A nanobody against a Campylobacter BspA family protein

An arginine stands in a loop of this BspA family leucine-rich repeat surface protein from Campylobacter sp., offering a binder both a positive charge and a long aliphatic stem. The binder is a 117-residue nanobody, and the target sequence may represent one domain of the full protein.

Target: MDTSAITDMSNLFLRAKRTNFSGIESWDTSNVITMEGMFARCTRFNIPIRCWNVNSIENMESMFNGAKIFNQSLDKWRPVNLKN

Starting nanobody: QVQLQESGGGLVQAGGSLRLSCAASGSTYPLELVGWYRQAPGKQRELVAVIFDENTTYADSVKGRFTISRDNAKNTVYLQMDSLRPEDTAVYYCNADLDDGSGEEYWGQGTQVTVSS

The predicted pose of the binder on its target:
Amino acid sequence: MDTSAITDMSNLFLRAKRTNFSGIESWDTSNVITMEGMFARCTRFNIPIRCWNVNSIENMESMFNGAKIFNQSLDKWRPVNLKN
Amino acid sequence: QVQLQESGGGLVQAGGSLRLSCAASGSTYPLELVGWYRQAPGKQRELVAVIFDENTTYADSVKGRFTISRDNAKNTVYLQMDSLRPEDTAVYYCNADLDDGSGEEYWGQGTQVTVSS
């Protein structure tokens, strides 16, 4: 899925129970402004999203709230515009 | 064997409305992550709306005019397009996966939308 036209991914996967999100690691997130709650309550989510470009993101509030098994490195993330 | 089929395209005057449908055949699993794309002649395909379960998002160019929705009983996703403009003229494609754990992605063959001035 080519996501380059999307700026608002808030709650997109809220409460998703699937284990296979393959392909989302390659999404173009460079224009995304908010990921608020995007993976909230995703109890089986553990996809490597380390390489996402998060430079435009202003809001990540509750992005992983309740994502019980999420254990991926975010060490490359540079959310320089982050406000929440 | 899983196949997506779009319908509901056609010719409409500016300011008019159309509703596109996307349905799956060849599986009993629900459509889950569904995107509507459009491609105008000579342009790159662009994503205009996404639905996952009950959660939606839109490209800025269509926000407030287009509404994506789903009917779980019919395993069908809709794109309601209101206040249509000539620049909305394109072939519209449905792209989806199923709630079957595979992560496999399917494309429809497209439906033409033409908006005359």
């Amino acid at each position: 899925m080519d996501t380059s036209a999307i700026t608002d991914m808030s709650n997109l996967f809220l409460r998703a129970k699937r284990t296979n999100f393959s392909g989302i690691e390659s999404w173009d997130t460079s224009n995304v402004i908010t990921m608020e709650g995007m993976f909230a309550r995703c109890t089986r989510f553990n996809i490597p999203i380390r390489c996402w470009n998060v430079n435009s993101i202003e809001n990540m509030e509750s992005m992983f709230n309740g994502a019980k098994i999420f254990n991926q490195s975010l060490d490359k993330w540079r959310p320089v515009n982050l406000k929440n | 064997q899983v196949q997506l089929q779009e319908s509901g395209g056609g010719l409409v005057q500016a300011g008019g409305s159309l509703r596109l449908s996307c349905a799956a055949s060849g599986s009993t699993y629900p459509l889950e992550l569904v995107g509507w794309y459009r491609q105008a002649p000579g342009k790159q395909r662009e994503l205009v709306a996404v639905i996952f379960d009950e959660n939606t998002t839109y490209a800025d160019s269509v926000k407030g005019r287009f509404t994506i929705s789903r009917d779980n009983a019919k395993n069908t996703v809709y794109l309601q397009m209101d206040s249509l403009r000539p620049e909305d003229t394109a072939v519209y494609y449905c792209n989806a996966d199923l709630d079957d754990g595979s992560g496999e992605e399917y494309w429809g063959q497209g439906t033409q939308v033409t908006v005359s001035s």

Numbering is sequential along each chain and follows no antibody scheme. Every target residue named here is numbered 27 or lower, and every binder residue 31 or higher. All structures and binding effects described are computed, and none has been measured.

The arginine is the target's R18, and at the start it forms salt bridges with the binder's E32 and D97. Binder residues L33, Y37, L47 and V50 gather around the target's M1, while F52 lies against F13, A16 and R18. Each candidate is made from the baseline, the best design up to that point, and compared with it.

(1) F52W+N95D+G101A is disfavored by the calculation. The candidate has no reliable docked structure, so only the old contacts can be read. Tryptophan may be too broad for the space that F52 of CDR2 fills beside the target's F13, A16 and R18. In CDR3, however, N95D puts a charge near the target's M1, and G101A restricts a backbone that hydrogen-bonds to N20. Any of these could contribute.

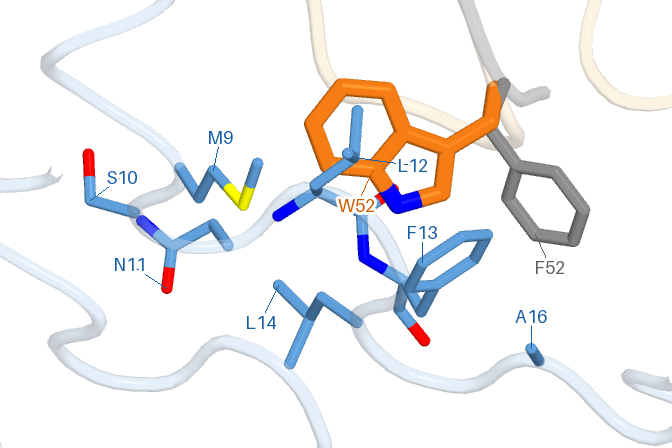
F52W, laid onto the baseline pose near target residues L12, F13 and A16, with the old side chain gray, the new one orange and the target blue. Dashes in these pictures mark polar contacts in a single prediction; the description keeps to bonds found in a majority of the models.

(2) G35F+F52M gives a predicted loss, and the binder's placement becomes uncertain. G35 in CDR1 only grazes the target's M1, and a phenyl ring there may crowd its neighbors. Methionine at 52 keeps the hydrophobic character but gives up the flat, rigid face presented to F13, A16 and R18. The effects cannot be separated.

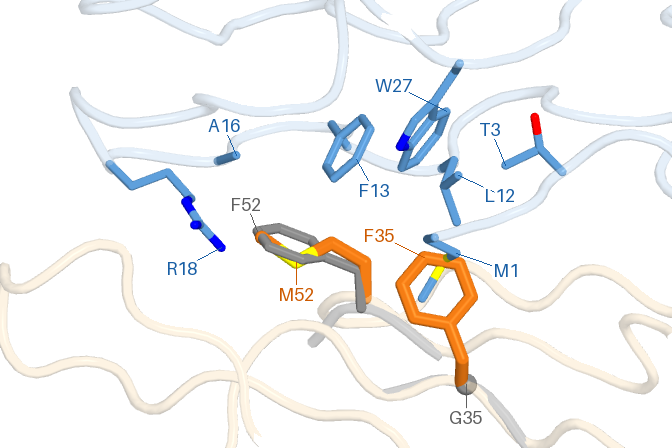
G35F+F52M, laid onto the baseline pose, with target residues M1, F13, A16 and R18.

(3) With E32D+D97E+E104P, the modelled interaction gets weaker. Both acids that pair with the target's R18 keep their charge but change their reach, which matters to a salt bridge. E104 has no lasting target contact, though proline could reshape CDR3. No dependable complex emerges to distinguish these possibilities.

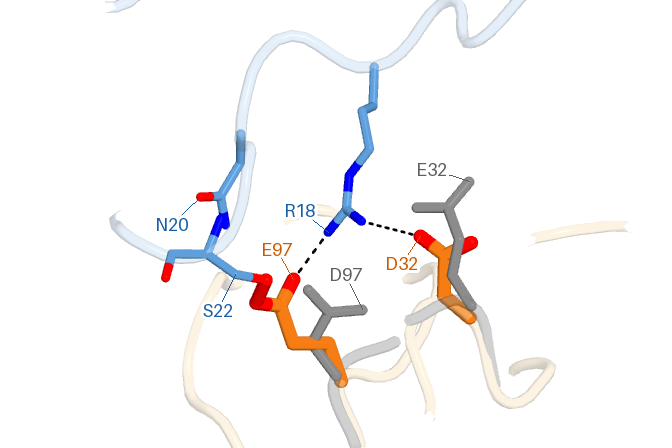
E32D and D97E, shown with target residues R18, N20 and S22.

(4) The calculation disfavors N55V+G101S and finds no convincing binding geometry. N55 in CDR2 hydrogen-bonds to the target backbone at N11 and L12, which a valine side chain cannot do. That is a plausible cost, although serine also replaces a flexible glycine whose backbone bonds to the target's N20.

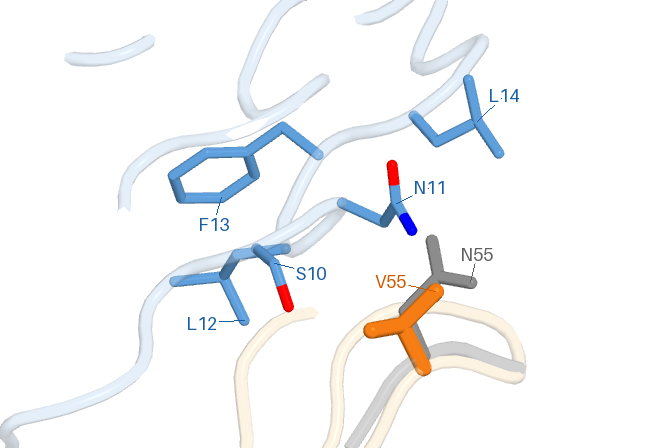
N55V beside target residues N11, L12, F13 and L14.

(5) E32N+Y58D produces a large predicted gain. Position 32 in CDR1 surrenders its salt bridge to the target's R18, and the neutral asparagine only brushes R18 and N20. Position 58 in CDR2 stays at the margin of I6. Elsewhere, the binder's N55 adds a hydrogen bond to the backbone of L14, while Y37 no longer rests on M1. These shifts hardly explain so large a gain, but they show that the starting salt bridge is dispensable in the model. Both edits enter the baseline.

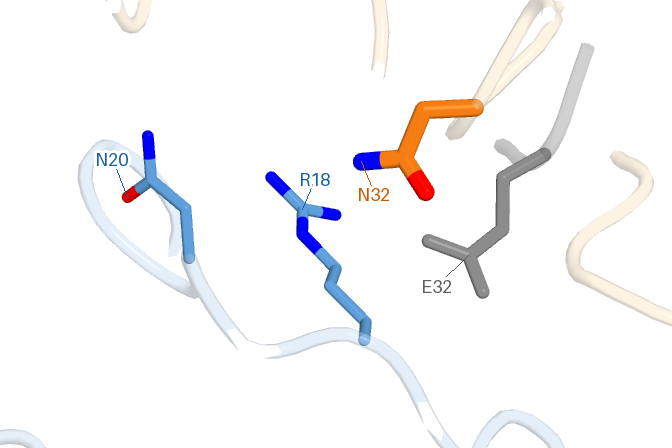
E32N with target residues R18 and N20.

(6) D53E+T57L+G103R is favored by the calculation. In CDR2, D53 hydrogen-bonds to the backbone of the target's K17; the longer glutamate also reaches the backbone of R18 and lies along A16, K17 and R18. Leucine at 57 trades threonine's hydrogen bond to the D8 backbone for nonpolar contact with I6 and L12. In CDR3, R103 forms a salt bridge with the helix residue E25, where glycine offered no side chain.

The binder's L98 also gains a backbone hydrogen bond to N20, while N55 lets go of N11 and E105 loses its bond to M1. Each edit makes chemical sense, but none is tested alone. All three are carried forward.

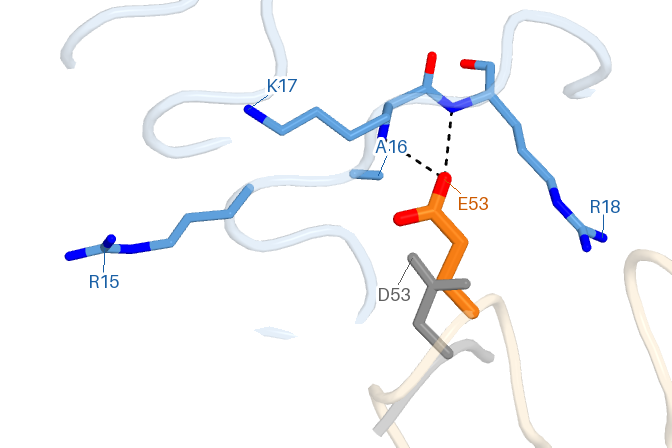
D53E alongside target residues A16, K17 and R18.

(7) L57Y+D97E brings a large predicted loss, with no trustworthy model of the complex. L57 sits against the target's I6 and L12, where a longer, rigid tyrosine may not fit. D97 now only skims N20 and S22, yet lengthening it could disturb CDR3. D97E also appears in candidate 3, but again it is not isolated.

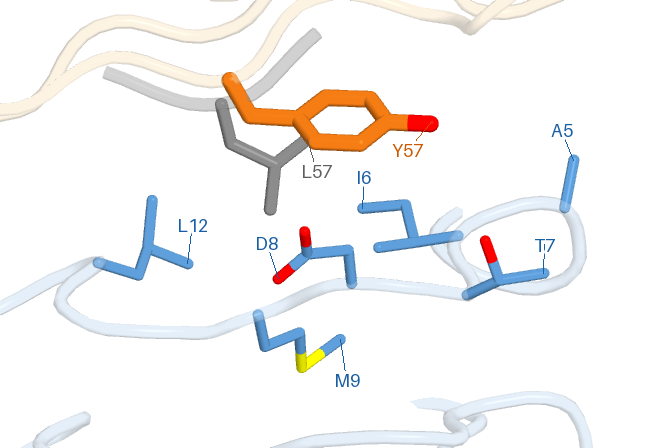
L57Y with target residues I6, D8 and L12.

(8) L31E alone makes the modelled interaction much weaker. L31 in CDR1 hydrogen-bonds to the target's R18 through its backbone, which glutamate could in principle do too. An acid near an arginine looks attractive, yet the candidate cannot be docked with confidence. The contacts do not explain this; leucine may help hold the loop in shape.

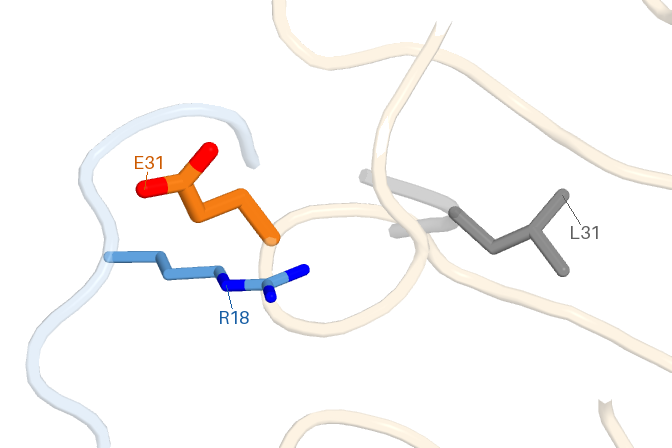
L31E, laid onto the baseline pose, next to the target's R18.

(9) F52Y yields a predicted gain. The ring keeps phenylalanine's contacts with the target's F13, A16, R18 and F21, and the residue adds a hydrogen bond to the backbone of N20. The likely advantage is that the hydroxyl finds a polar partner without sacrificing the aromatic fit. Y52 joins the baseline.

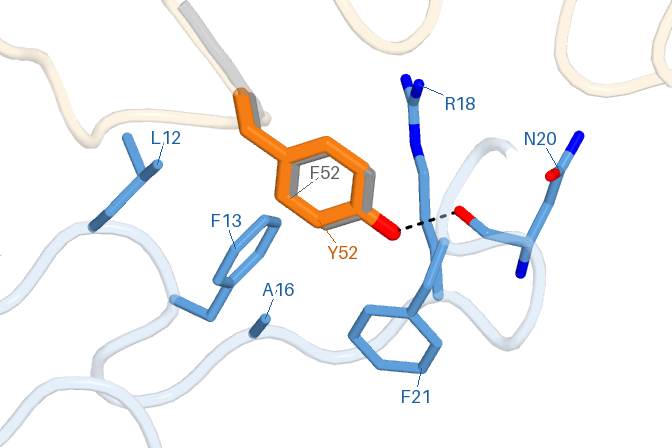
F52Y among target residues F13, A16, R18, N20 and F21.

(10) L33V is disfavored. L33 in CDR1 nestles against the target's M1, S22 and W27, whereas the shorter valine no longer reaches W27. Nearby, the binder's N32 and D99 gain hydrogen bonds to N20, but N32 loses its bond to S22 and D99 its close fit against R18. The new polar contacts apparently do not repay these losses. L33 stays.

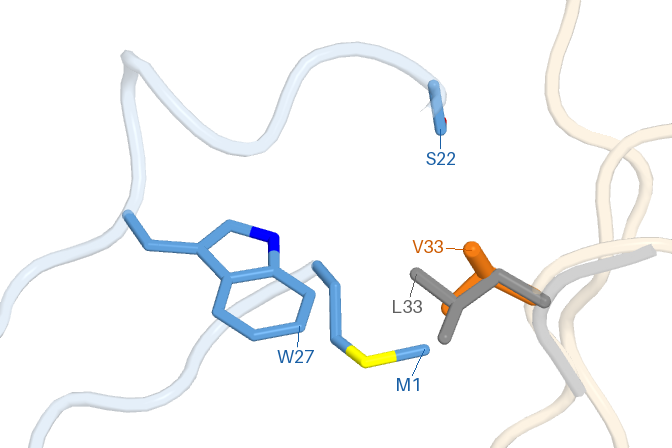
L33V with target residues M1, S22 and W27.

(11) For L33F+D99Q, the predicted loss is large and the binding mode unresolved. Phenylalanine may overfill the space that leucine occupies between the target's M1, S22 and W27. D99 in CDR3 by now lies against R18 and forms a salt bridge with it, which neutral glutamine cannot retain. Either change could account for the result.

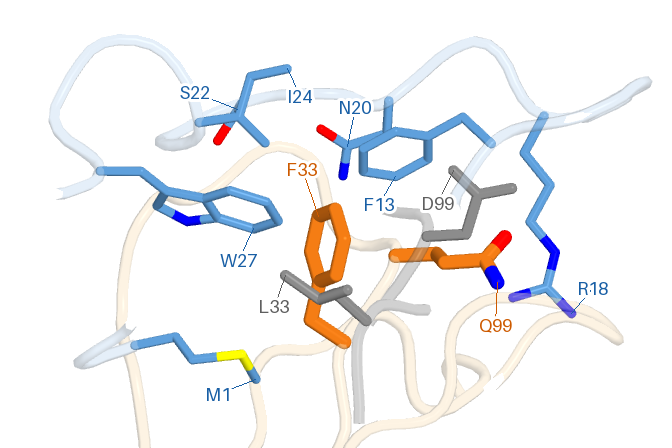
L33F+D99Q with target residues M1, R18, S22 and W27.

(12) Y52K+D99N is strongly disfavored, and no settled complex is predicted. Lysine removes the ring that meets the target's F13, A16 and F21 and brings a positive charge toward R18. Asparagine at 99 keeps aspartate's size but drops the charge that pairs with R18. Both edits plausibly make the binder less hospitable to the arginine.

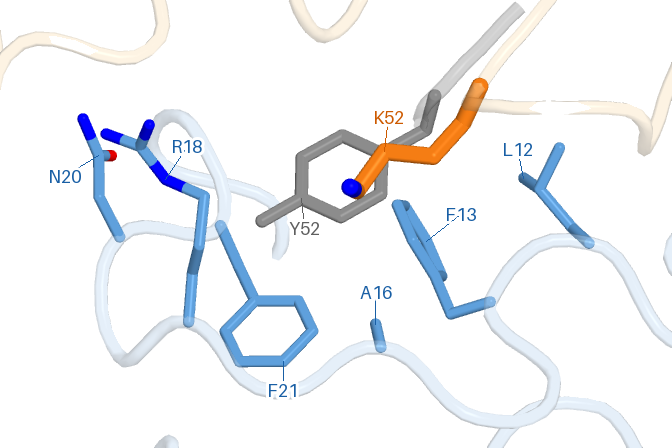
Y52K among target residues F13, A16, R18 and F21.

(13) D97S leaves the modelled interaction about unchanged. In this baseline D97 touches and hydrogen-bonds to the target's S22, while serine keeps no consistent contact. The binder's N32 and L33 also lose their hold on S22, and N32 sits less closely against N20. These contacts seem to contribute little on balance. The baseline keeps D97.

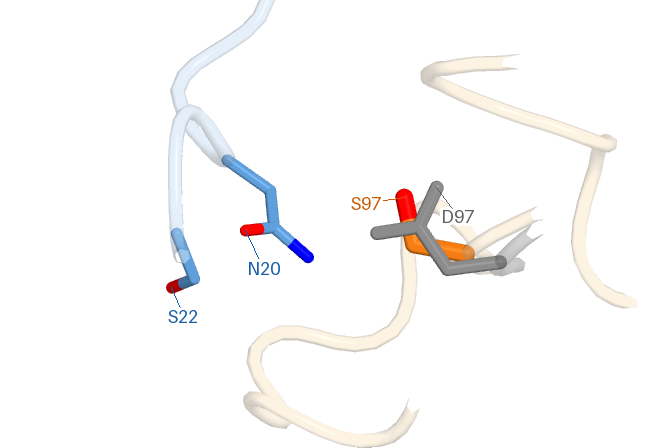
D97S near target residues N20 and S22.

(14) With V34M, the calculation predicts a large loss and cannot place the binder reliably. V34 in CDR1 has only marginal contact with the target's M1, so the interface offers little explanation. This position usually points into a nanobody's core, where a longer side chain might displace neighbors such as L33.

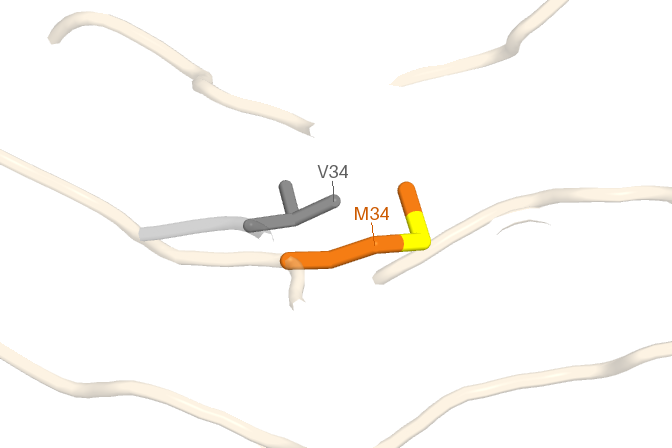
V34M, with no target residue close enough to be drawn.

(15) The modelled interaction gets much weaker with L31R+L33Q, leaving no credible docked arrangement. Arginine at 31 introduces a like charge where the binder's backbone bonds to the target's R18, although the loss with L31E suggests that removing leucine may itself be costly. Glutamine at 33 sets a polar amide against the nonpolar M1 and W27. The individual costs are unknown.

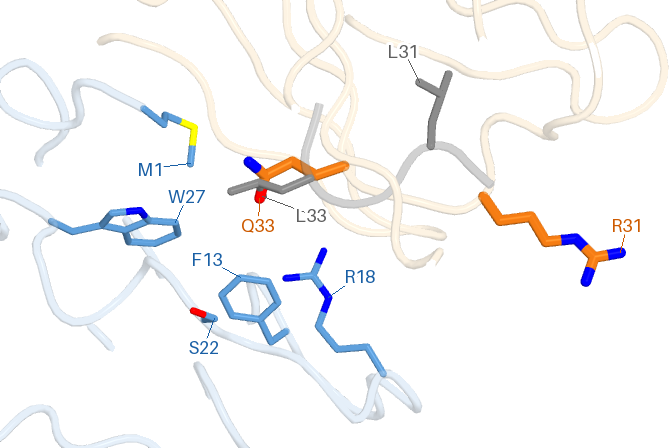
L31R+L33Q with target residues M1, R18, S22 and W27.

(16) G101Y is neither favored nor disfavored to any clear degree. G101 in CDR3 now makes only glancing contact with the target's N20, and tyrosine finds no steady partner. Hydrogen bonds appear from the binder's N32 to N20 and from E105 to the M1 backbone, without evident benefit. This tolerance cautions against blaming position 101 for candidates 1 and 4, though their baseline differs. G101 is retained.

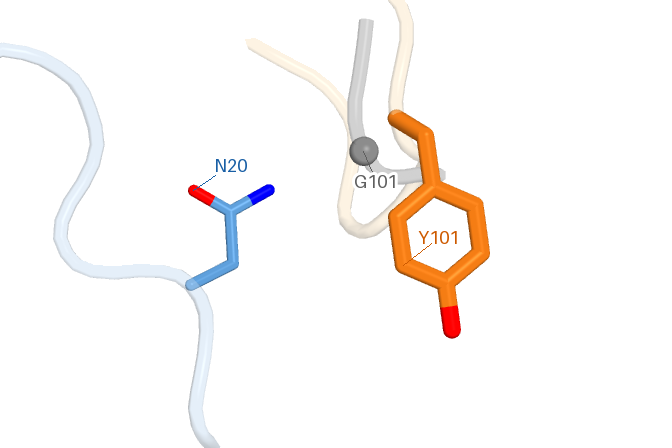
G101Y near the target's N20.

(17) N32Q+N55M+D99R incurs a large predicted loss, and the complex is poorly defined. N32 in this baseline hydrogen-bonds to the target's R18, S22 and N20 backbone, an arrangement that longer glutamine may not reproduce. Methionine cannot replace the bonds from N55 to the backbone of L12 and L14. Arginine at 99 turns an attraction to R18 into a likely repulsion. No single cause can be assigned.

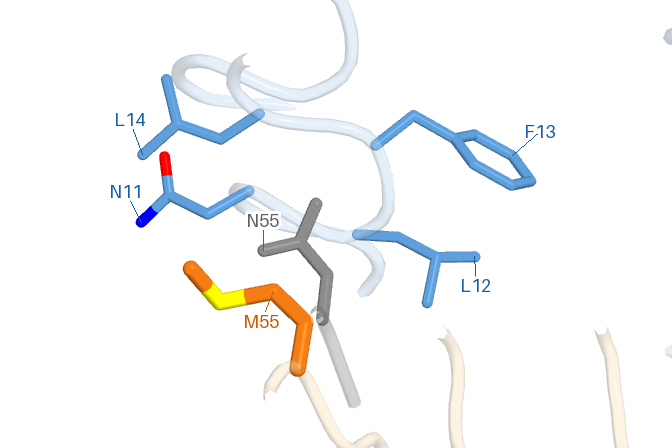
N55M beside target residues N11, L12, F13 and L14.

The best design overall is candidate 9, which carries E32N+F52Y+D53E+T57L+Y58D+G103R. The calculation strongly favors it over the starting nanobody and models its interface with confidence.

Final nanobody: QVQLQESGGGLVQAGGSLRLSCAASGSTYPLNLVGWYRQAPGKQRELVAVIYEENTLDADSVKGRFTISRDNAKNTVYLQMDSLRPEDTAVYYCNADLDDGSREEYWGQGTQVTVSS

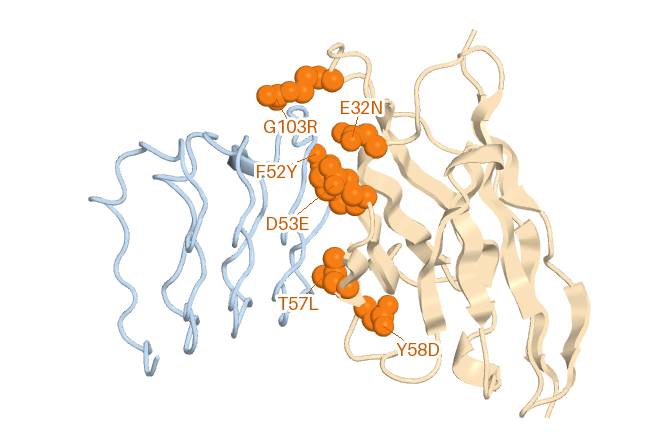
The whole final complex, with the target pale blue, the binder pale orange and the side chains that differ from the start as orange spheres.

The predictions favor a binder that surrounds the target's R18 with varied chemistry: a salt bridge from D99, hydrogen bonds from N32 and the L31 backbone, and an aromatic ring at 52. Tyrosine is preferred to phenylalanine there, probably because it also bonds to the N20 backbone. The target's exposed backbone suits polar side chains, with E53 meeting K17 and R18, and N55 meeting L12 and L14.

The nonpolar surface appears to want medium-sized aliphatic residues: L33 long enough to reach W27, L47 and V50 against M1, and L57 against I6 and L12. At the edges, the binder's R103 and K63 pair with the target's E25 and D8, while Y37 and D60 hydrogen-bond to D2 and T7. Support for N32, E53, L57, D58 and R103 comes only from combined edits.

The single edits to avoid, on these predictions, are L31E, L33V and V34M. Combined edits also argue, less directly, against losing the ring at 52, the amide at 55 or the acid at 99, and against adding positive charge near R18, where the binder's R70 already lies close. Positions 97 and 101 tolerate serine and tyrosine respectively, but neither edit offers a predicted gain.